# Nanobody Substitutions on a CobB/CobQ-like Glutamine Amidotransferase Domain

The target is the CobB/CobQ-like glutamine amidotransferase domain-containing protein from Mogibacterium.

Target sequence: MNKLNITWCWPDILNLHGDRGNVMALVRIAEKMGLEAEVHKVVNFGDEIDLDNTDILLLNPGEFKSCEYIVNAFSRIKEDLDDYIYRGGVILAVGTTGASFGKTIRKLDGTAVTGLGYLDMECRERDSIVGDDLICKMRETGFDLNGSQIQVMDTFLNGDIALGDVEYGYGNCSYEDRREGARTENLIFTNMLGPVLVKNPWLAQELILWAMSSKGVMNLLKPDEGEFELERKSLECVRRYNQTKQNK

Starting nanobody, numbered sequentially from its first residue: QVQLVESGGGSVQAGGSLRLSCAASGVTDSIKIMGWFRQAPGKQREFVAAIRLKTGKIYYADSVKGRFTITRDNAKNTMYLQMDSLKPEDTAVYYCNALSRRDGYLRKSYWGQGTQVTVSS

In silico complex, binder last:
Amino acid sequence: MNKLNITWCWPDILNLHGDRGNVMALVRIAEKMGLEAEVHKVVNFGDEIDLDNTDILLLNPGEFKSCEYIVNAFSRIKEDLDDYIYRGGVILAVGTTGASFGKTIRKLDGTAVTGLGYLDMECRERDSIVGDDLICKMRETGFDLNGSQIQVMDTFLNGDIALGDVEYGYGNCSYEDRREGARTENLIFTNMLGPVLVKNPWLAQELILWAMSSKGVMNLLKPDEGEFELERKSLECVRRYNQTKQNK
Amino acid sequence: QVQLVESGGGSVQAGGSLRLSCAASGVTDSIKIMGWFRQAPGKQREFVAAIRLKTGKIYYADSVKGRFTITRDNAKNTMYLQMDSLKPEDTAVYYCNALSRRDGYLRKSYWGQGTQVTVSS
């Protein structure tokens, strides 16, 4: 029997852009891979998080102020979180929630919060919002990823930890830096919205493969080549549109 | 720094047993977790088992639970993996790993050289 346990963190609080499509994409794709998906909601910041019964830990975007509460919640179980990451547990942190997994969260007023420290990066609150399309190439997998950005923070990486390299868009901190997101082990952070797993089902499939590999389950059904055709066509449309803008 | 040396690999018939050892040396005070990973040809490296050194909390991959046992000898800085009821799908290079927290980072900092385990049907 092969189950995928998804812990959906604070879905009513971390819902800035209505990203509940990410959990739906994980469930749909897991089922196509022959898995029984179970979703476990963690409702309040004070509620128990059962990492021993979690294969994917999902944090959707929230308001920047939520980052401090996320840090506090996971700090109560820091040893268990360390172990979870060590054994290959998957974490997807989308948008602002990625800041909680960095070293430093710097607010506009100049004060700073120490993050969980898994990603060697500093996140700085912006006084303005960056809105754009985002296309990047994911490192190690070679996947093209696409979505949108509505960014209220800049991310400054220390070292070679980017999730991917920007083809179009702002990415972590500038149009010139060309780096997007961050990764350590099976913890990934991305600025990409859309919802990211709806727009990029190959990423959802990859996260599920990571989770099941960490449990020793290796013989999964693979969706056939045509399953994601509409998503691939959508990516090509966005790519062509943005190439026209760059040429002008 | 930390150096890890694995031993105990070899060939065995299905249903047999092997015991792997991982001896740690160097600056071992910073190690929080030690564990075993394995990699079969053409596949990704996968988690097998781990032990948190301070508390003794143990984790197993579902595929090995009930068949493999991880233990540690603190005096010798040596971790062991007893592998019973071996199956052909357990065939892989087995790697020892030690996780340390350094400069505020959690990372898998140290790997052994690997030891081959081959299980014939």

Every structure and binding outcome described here was computed by a structure prediction model; none was measured in the laboratory.

## 1. G104D + Y105G

Two neighbours in CDR3 change together: G104 becomes aspartate and Y105 becomes glycine. The modelled interaction gets stronger, so both substitutions are carried forward. In the starting design, Y105 hydrogen-bonds to and packs against K103 and D120, two loop residues of the target. G105 gives all of that up, while D104 only grazes the target's K103. The compensation comes from the binder's L106, which now packs on K103 and D120 as well. Perhaps removing the bulky tyrosine gives the leucine room, but the pair was changed together and the credit can't be divided.

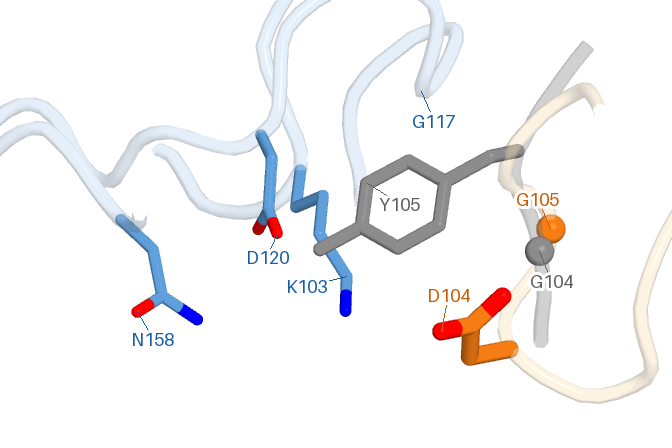
G104D + Y105G, old side chains in gray and new ones in orange, near the target's K103, G117 and D120 in blue. Only one of the repeated predictions is pictured each time, with dashes for its possible hydrogen bonds; the description keeps to bonds found in a majority of the models.

## 2. Y59R

Y59, in CDR2, is replaced by arginine, and the modelled interaction gets weaker. The parent's tyrosine hydrogen-bonds to the target's D83 and packs on D83 and R87, both on a helix. R59 forms a salt bridge with the target's D52 instead, but it sits close to R87, another positive charge. The binder's K57 also loses its own salt bridge with D52. A likely reason for the decline is that the new charge pair doesn't repay the lost D83 contacts and the repulsion from R87.

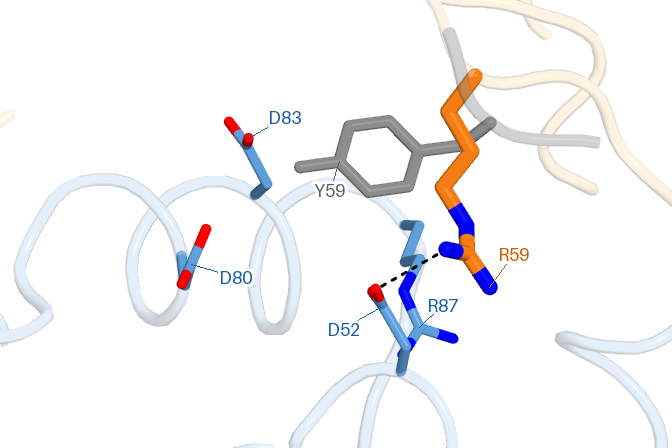
Y59R beside the target's D52, D80, D83 and R87.

## 3. L99P + L106S

Both substitutions replace a CDR3 leucine, and the modelled interaction gets weaker for the double mutant. P99 still packs on the target's Y86, as L99 did. The visible loss is at position 106, where the leucine packed on K103 and D120 and the serine makes no lasting contact. Serine is smaller and more polar, which probably explains the missing packing. Even so, a contribution from the proline can't be excluded.

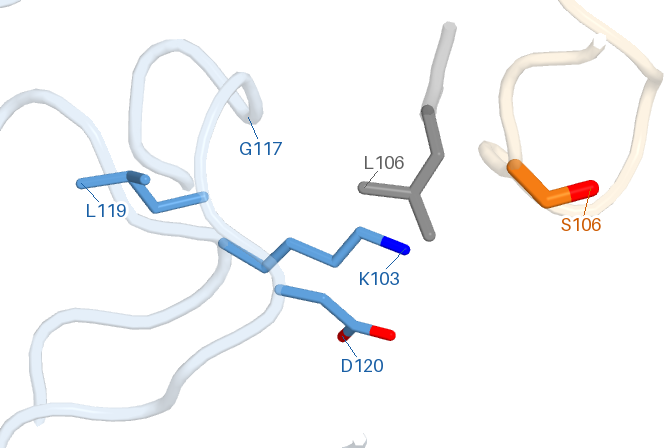
L106S, with the target's K103, G117, L119 and D120.

## 4. A98S + R107K

Here two more CDR3 residues change, and the modelled interaction gets weaker. Position 98 makes only marginal contact with the target's Y86 before and after. The larger shift is at 107. The parent's R107 side chain hydrogen-bonds to the backbone of D82 and packs on the target's I85 and Y118. K107 trades these for a salt bridge with D82, and comes near the like-charged K78. Both residues are positive, so the arginine's broader set of contacts may matter more than its charge, though the two substitutions were not separated.

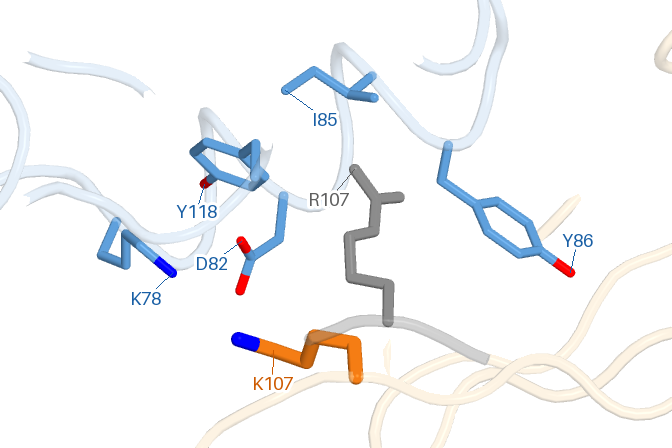
R107K near the target's K78, D82, I85, Y86 and Y118.

## 5. G35F + N97W

G35 in CDR1 becomes phenylalanine and N97 in CDR3 becomes tryptophan. The modelled interaction gets much weaker. In the parent sequence, both residues meet the target's Y86: G35 through a backbone hydrogen bond, N97 through hydrogen bonds from its backbone and side chain, plus packing. For the mutant, the model finds no reliable placement, so there are no new contacts to interpret. Two large aromatic rings probably don't fit where a glycine and an asparagine sat, but the result doesn't say which one does the harm.

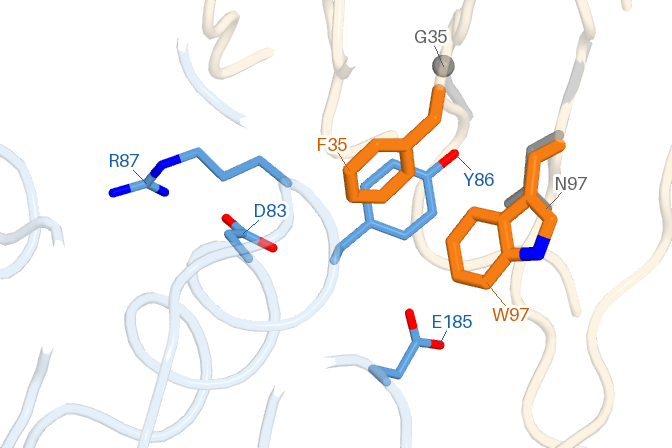
G35F + N97W laid onto the earlier design's pose, with the target's D83, Y86, R87 and E185.

## 6. Y59I + L106H

This mutant pairs a CDR2 substitution with one in CDR3, and its modelled interaction gets much weaker. I59 still packs on the target's D83, but loses the tyrosine's hydrogen bond to D83 and its packing on R87. H106 keeps packing on D120 and swaps packing on K103 for a hydrogen bond to it. Isoleucine has no polar group to offer D83, a plausible part of the decline. The contacts alone don't account for its size.

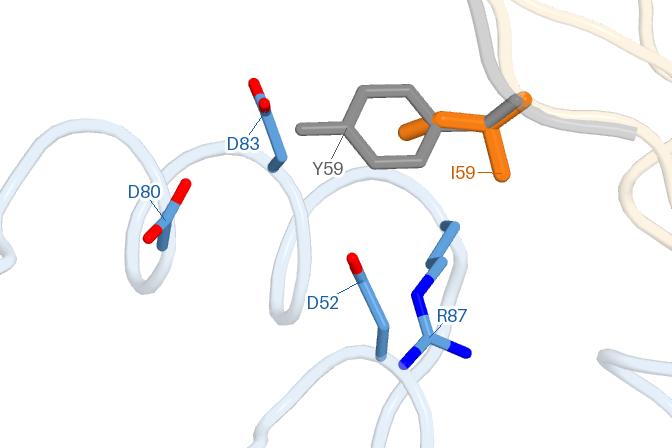
Y59I beside the target's D52, D80, D83 and R87.

## 7. G35N + Y59F

Asparagine replaces G35 while phenylalanine replaces Y59, and the modelled interaction gets much weaker. Again the model can't place the mutant dependably. What is at stake is the parent's backbone hydrogen bond from G35 to the target's Y86, and the contacts of Y59 with D83 and R87. Phenylalanine keeps the aromatic ring but lacks the hydroxyl, so it can't make the side-chain hydrogen bond to D83. Whether that or the added bulk at 35 matters more is unresolved.

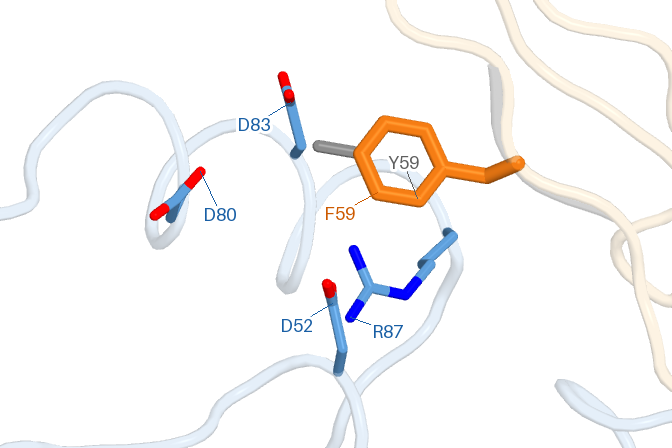
Y59F laid onto the earlier design's pose, near the target's D52, D80, D83 and R87.

## 8. K54S

K54, in CDR2, gives way to serine. The modelled interaction gets stronger, and S54 joins the parent sequence. The lysine had no lasting contact with the target, whereas the serine hydrogen-bonds to E79 on the target's acidic helix. A short polar side chain seems to suit this spot, even at the cost of a positive charge.

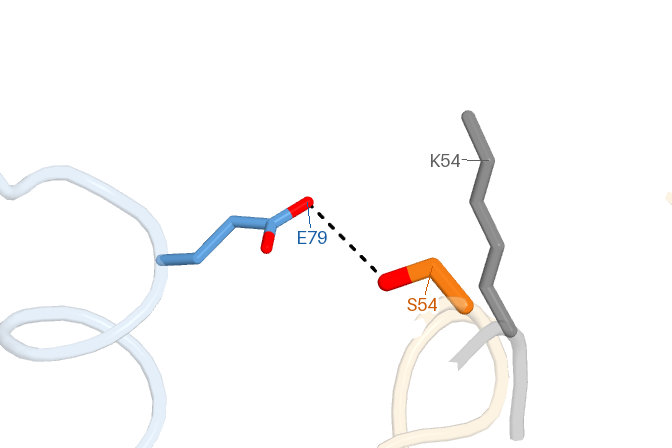
K54S and the target's E79.

## 9. L99Y + G105R

With tyrosine at 99 and arginine at 105, both in CDR3, the modelled interaction gets weaker. Y99 packs on the target's Y86 just as L99 did. R105 makes only slight contact with K103, and the binder's R107 no longer packs on the target's I85. Putting a positive charge near K103 is probably unhelpful, but the effect of the tyrosine is not isolated.

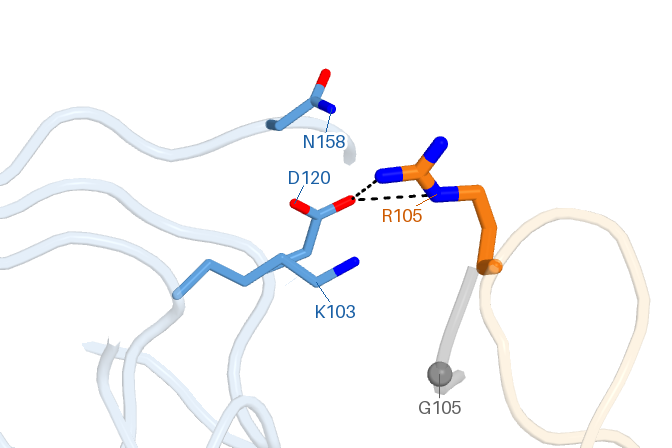
G105R near the target's K103, D120 and N158, with the old binder laid onto the new pose.

## 10. A50V

Valine replaces A50 in CDR2, and the modelled interaction gets much weaker. The alanine packs directly on the target's Y86; with valine, no trustworthy pose emerges. Valine is only modestly larger, which suggests that there is little spare room here.

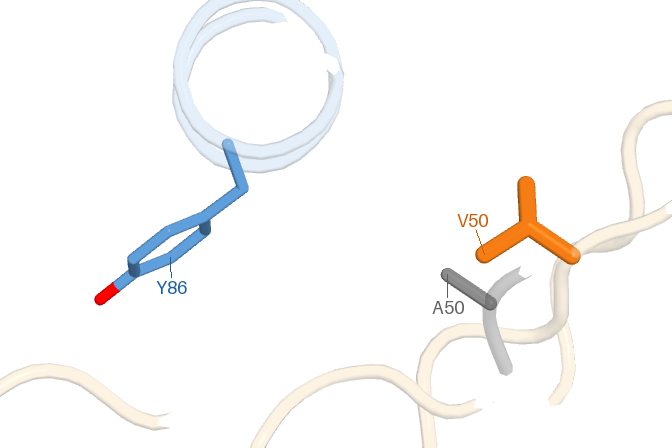
A50V at the target's Y86.

## 11. G35M

Methionine takes the place of G35 in CDR1, this time as a single substitution. The modelled interaction gets much weaker, and the binding pose is again uncertain. The parent's glycine offers its backbone to the target's Y86 in a hydrogen bond. A long side chain probably crowds that close approach.

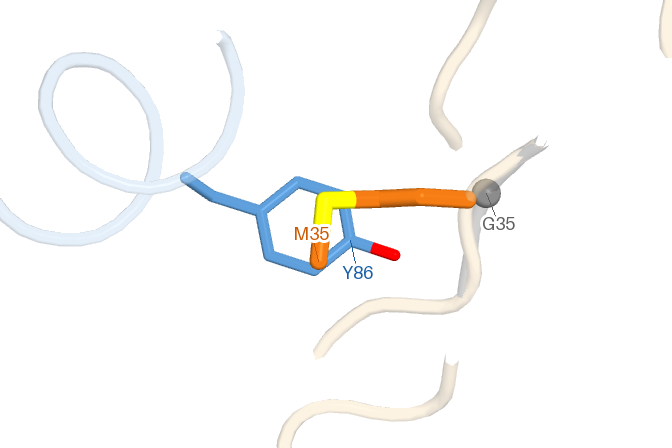
G35M laid onto the earlier design's pose, with the target's Y86.

## 12. I33L + A98L

I33 in CDR1 and A98 in CDR3 both become leucine, and the modelled interaction stays about the same. The parent sequence is therefore kept. L33 packs on the target's D83 and Y86 exactly as I33 did, as might be expected from side chains of equal size and similar greasiness. L98 loses the alanine's faint contact with Y86, with no visible cost to the pair.

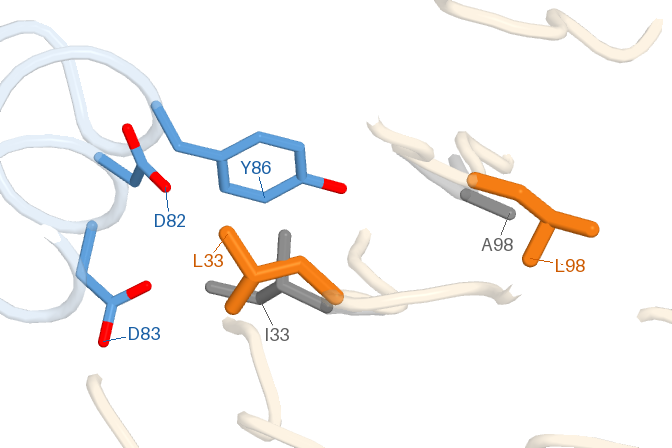
I33L + A98L around the target's D82, D83 and Y86.

## 13. G35L + Y59K

G35 becomes leucine and Y59 becomes lysine. The modelled interaction gets much weaker, with no dependable pose. The parent's hydrogen bond from the G35 backbone to the target's Y86 is in doubt, as are the Y59 contacts with D83 and R87. Bulk at 35 and a positive charge near R87 are both plausible culprits, and this mutant can't separate them.

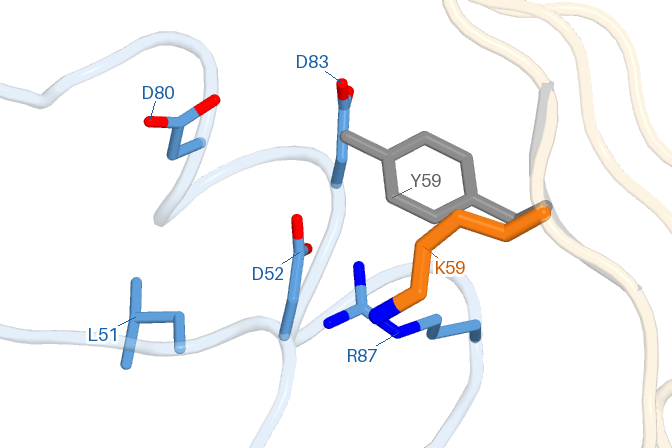
Y59K laid onto the earlier design's pose, near the target's D52, D80, D83 and R87.

## 14. Y59W

Tryptophan replaces Y59 on its own, and the modelled interaction gets weaker. W59 still packs on the target's R87 but loses both the hydrogen bond to D83 and the packing there. Elsewhere, the binder's K43 gains packing on M218 while D62 loses its packing on K215. Aromaticity alone evidently doesn't replace what tyrosine does beside D83.

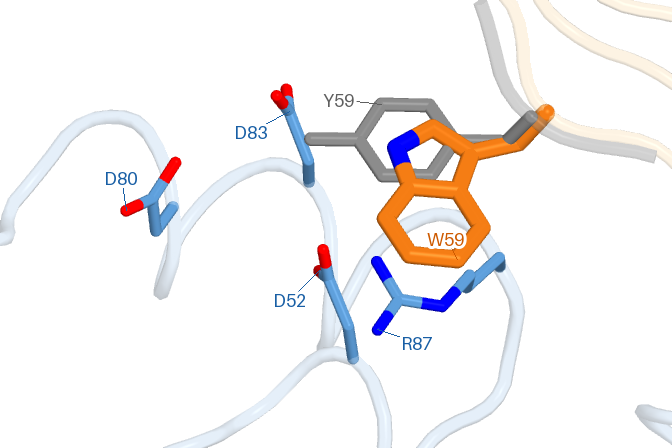
Y59W beside the target's D52, D80, D83 and R87.

## 15. L99M

L99, in CDR3, becomes methionine. The modelled interaction gets stronger, and M99 is carried forward. Methionine packs on the target's Y86 as leucine did, so the direct contact looks unchanged. The new feature is a salt bridge between the binder's D104 and the target's K103, a natural pairing of opposite charges. The contacts don't show how the change at 99 brings it about.

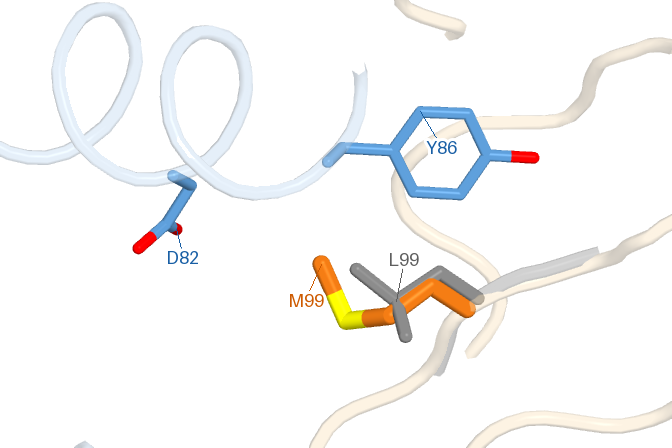
L99M near the target's D82 and Y86.

## 16. T55D

T55 in CDR2 is exchanged for aspartate, leaving the modelled interaction about the same, so threonine stays. T55 only brushes the target's E79, and D55 has no lasting contact, perhaps because two negative charges repel. The binder's R52 gains a salt bridge with D80 but loses packing on D83.

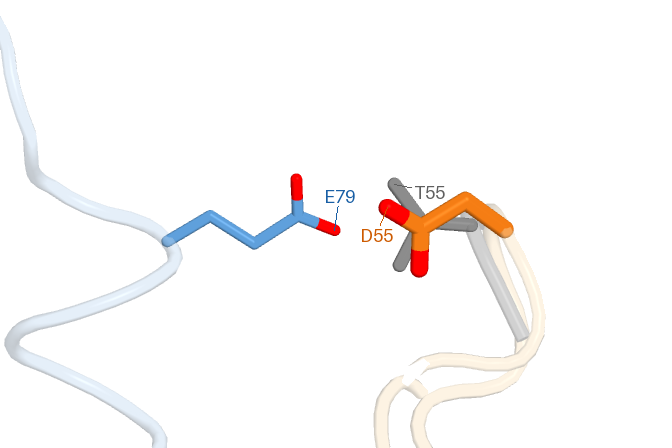
T55D and the target's E79.

## 17. G35S

Serine, one of the smallest replacements available, takes the place of G35. The modelled interaction gets much weaker, and the pose can't be trusted. Glycine's backbone hydrogen bond to the target's Y86 is once more the contact at risk. Even a small side chain appears to be too much here.

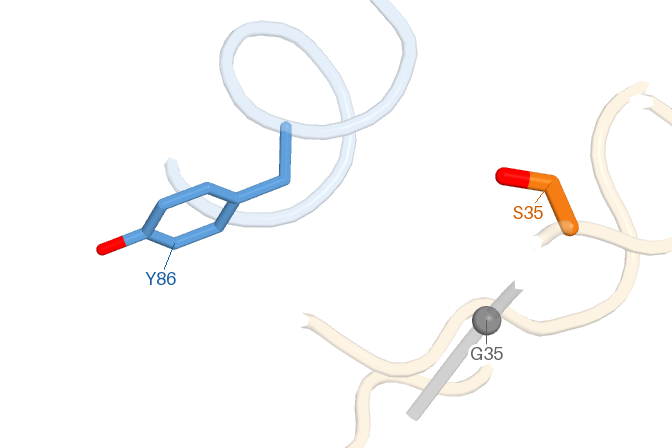
G35S at the target's Y86.

## The best design

The overall best is the parent sequence left after the last trial, carrying K54S, L99M, G104D and Y105G. Its predicted interaction is much stronger than that of the starting design, and the model is confident of its interface.

Final sequence: QVQLVESGGGSVQAGGSLRLSCAASGVTDSIKIMGWFRQAPGKQREFVAAIRLSTGKIYYADSVKGRFTITRDNAKNTMYLQMDSLKPEDTAVYYCNAMSRRDDGLRKSYWGQGTQVTVSS

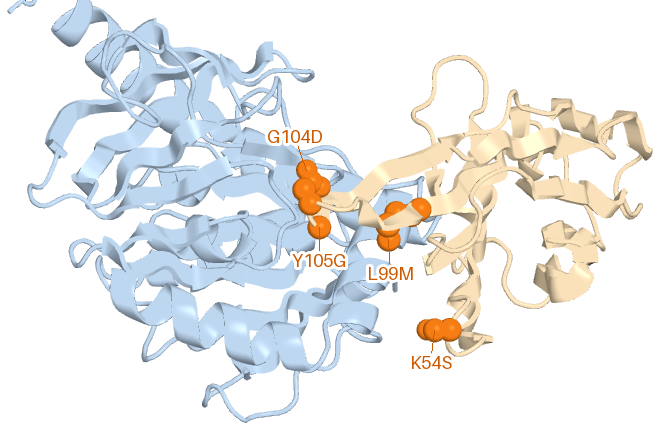
The whole modelled complex, target in pale blue and nanobody in pale orange, with the side chains that differ from the start shown as orange spheres.

## What this target wants from a binder

The predictions favor a close fit around the target's Y86. Glycine at 35 is the clearest requirement: serine and methionine each weaken the modelled interaction greatly, and every pair containing a change there does the same. Alanine at 50 also looks tightly confined, though only valine was tried. N97 makes several contacts with Y86 and is worth keeping, but its only substitution came alongside one at G35. At 99, an unbranched, flexible methionine is favored over leucine.

The acidic helix calls for positive or hydrogen-bonding side chains. R52, K57 and R101 supply salt bridges, and S54 reaches E79. Tyrosine at 59 combines a hydrogen bond to D83 with packing on R87; arginine and tryptophan each do worse alone, and isoleucine, phenylalanine and lysine do worse in pairs.

Near K103 and D120, the predictions favor D104, a small residue at 105 and a greasy L106, while R107 is best left alone. These lessons are more tentative, because the substitutions behind them were made in pairs. Above all, avoid added bulk at 35 and 50, and avoid placing positive charge beside R87 or K103.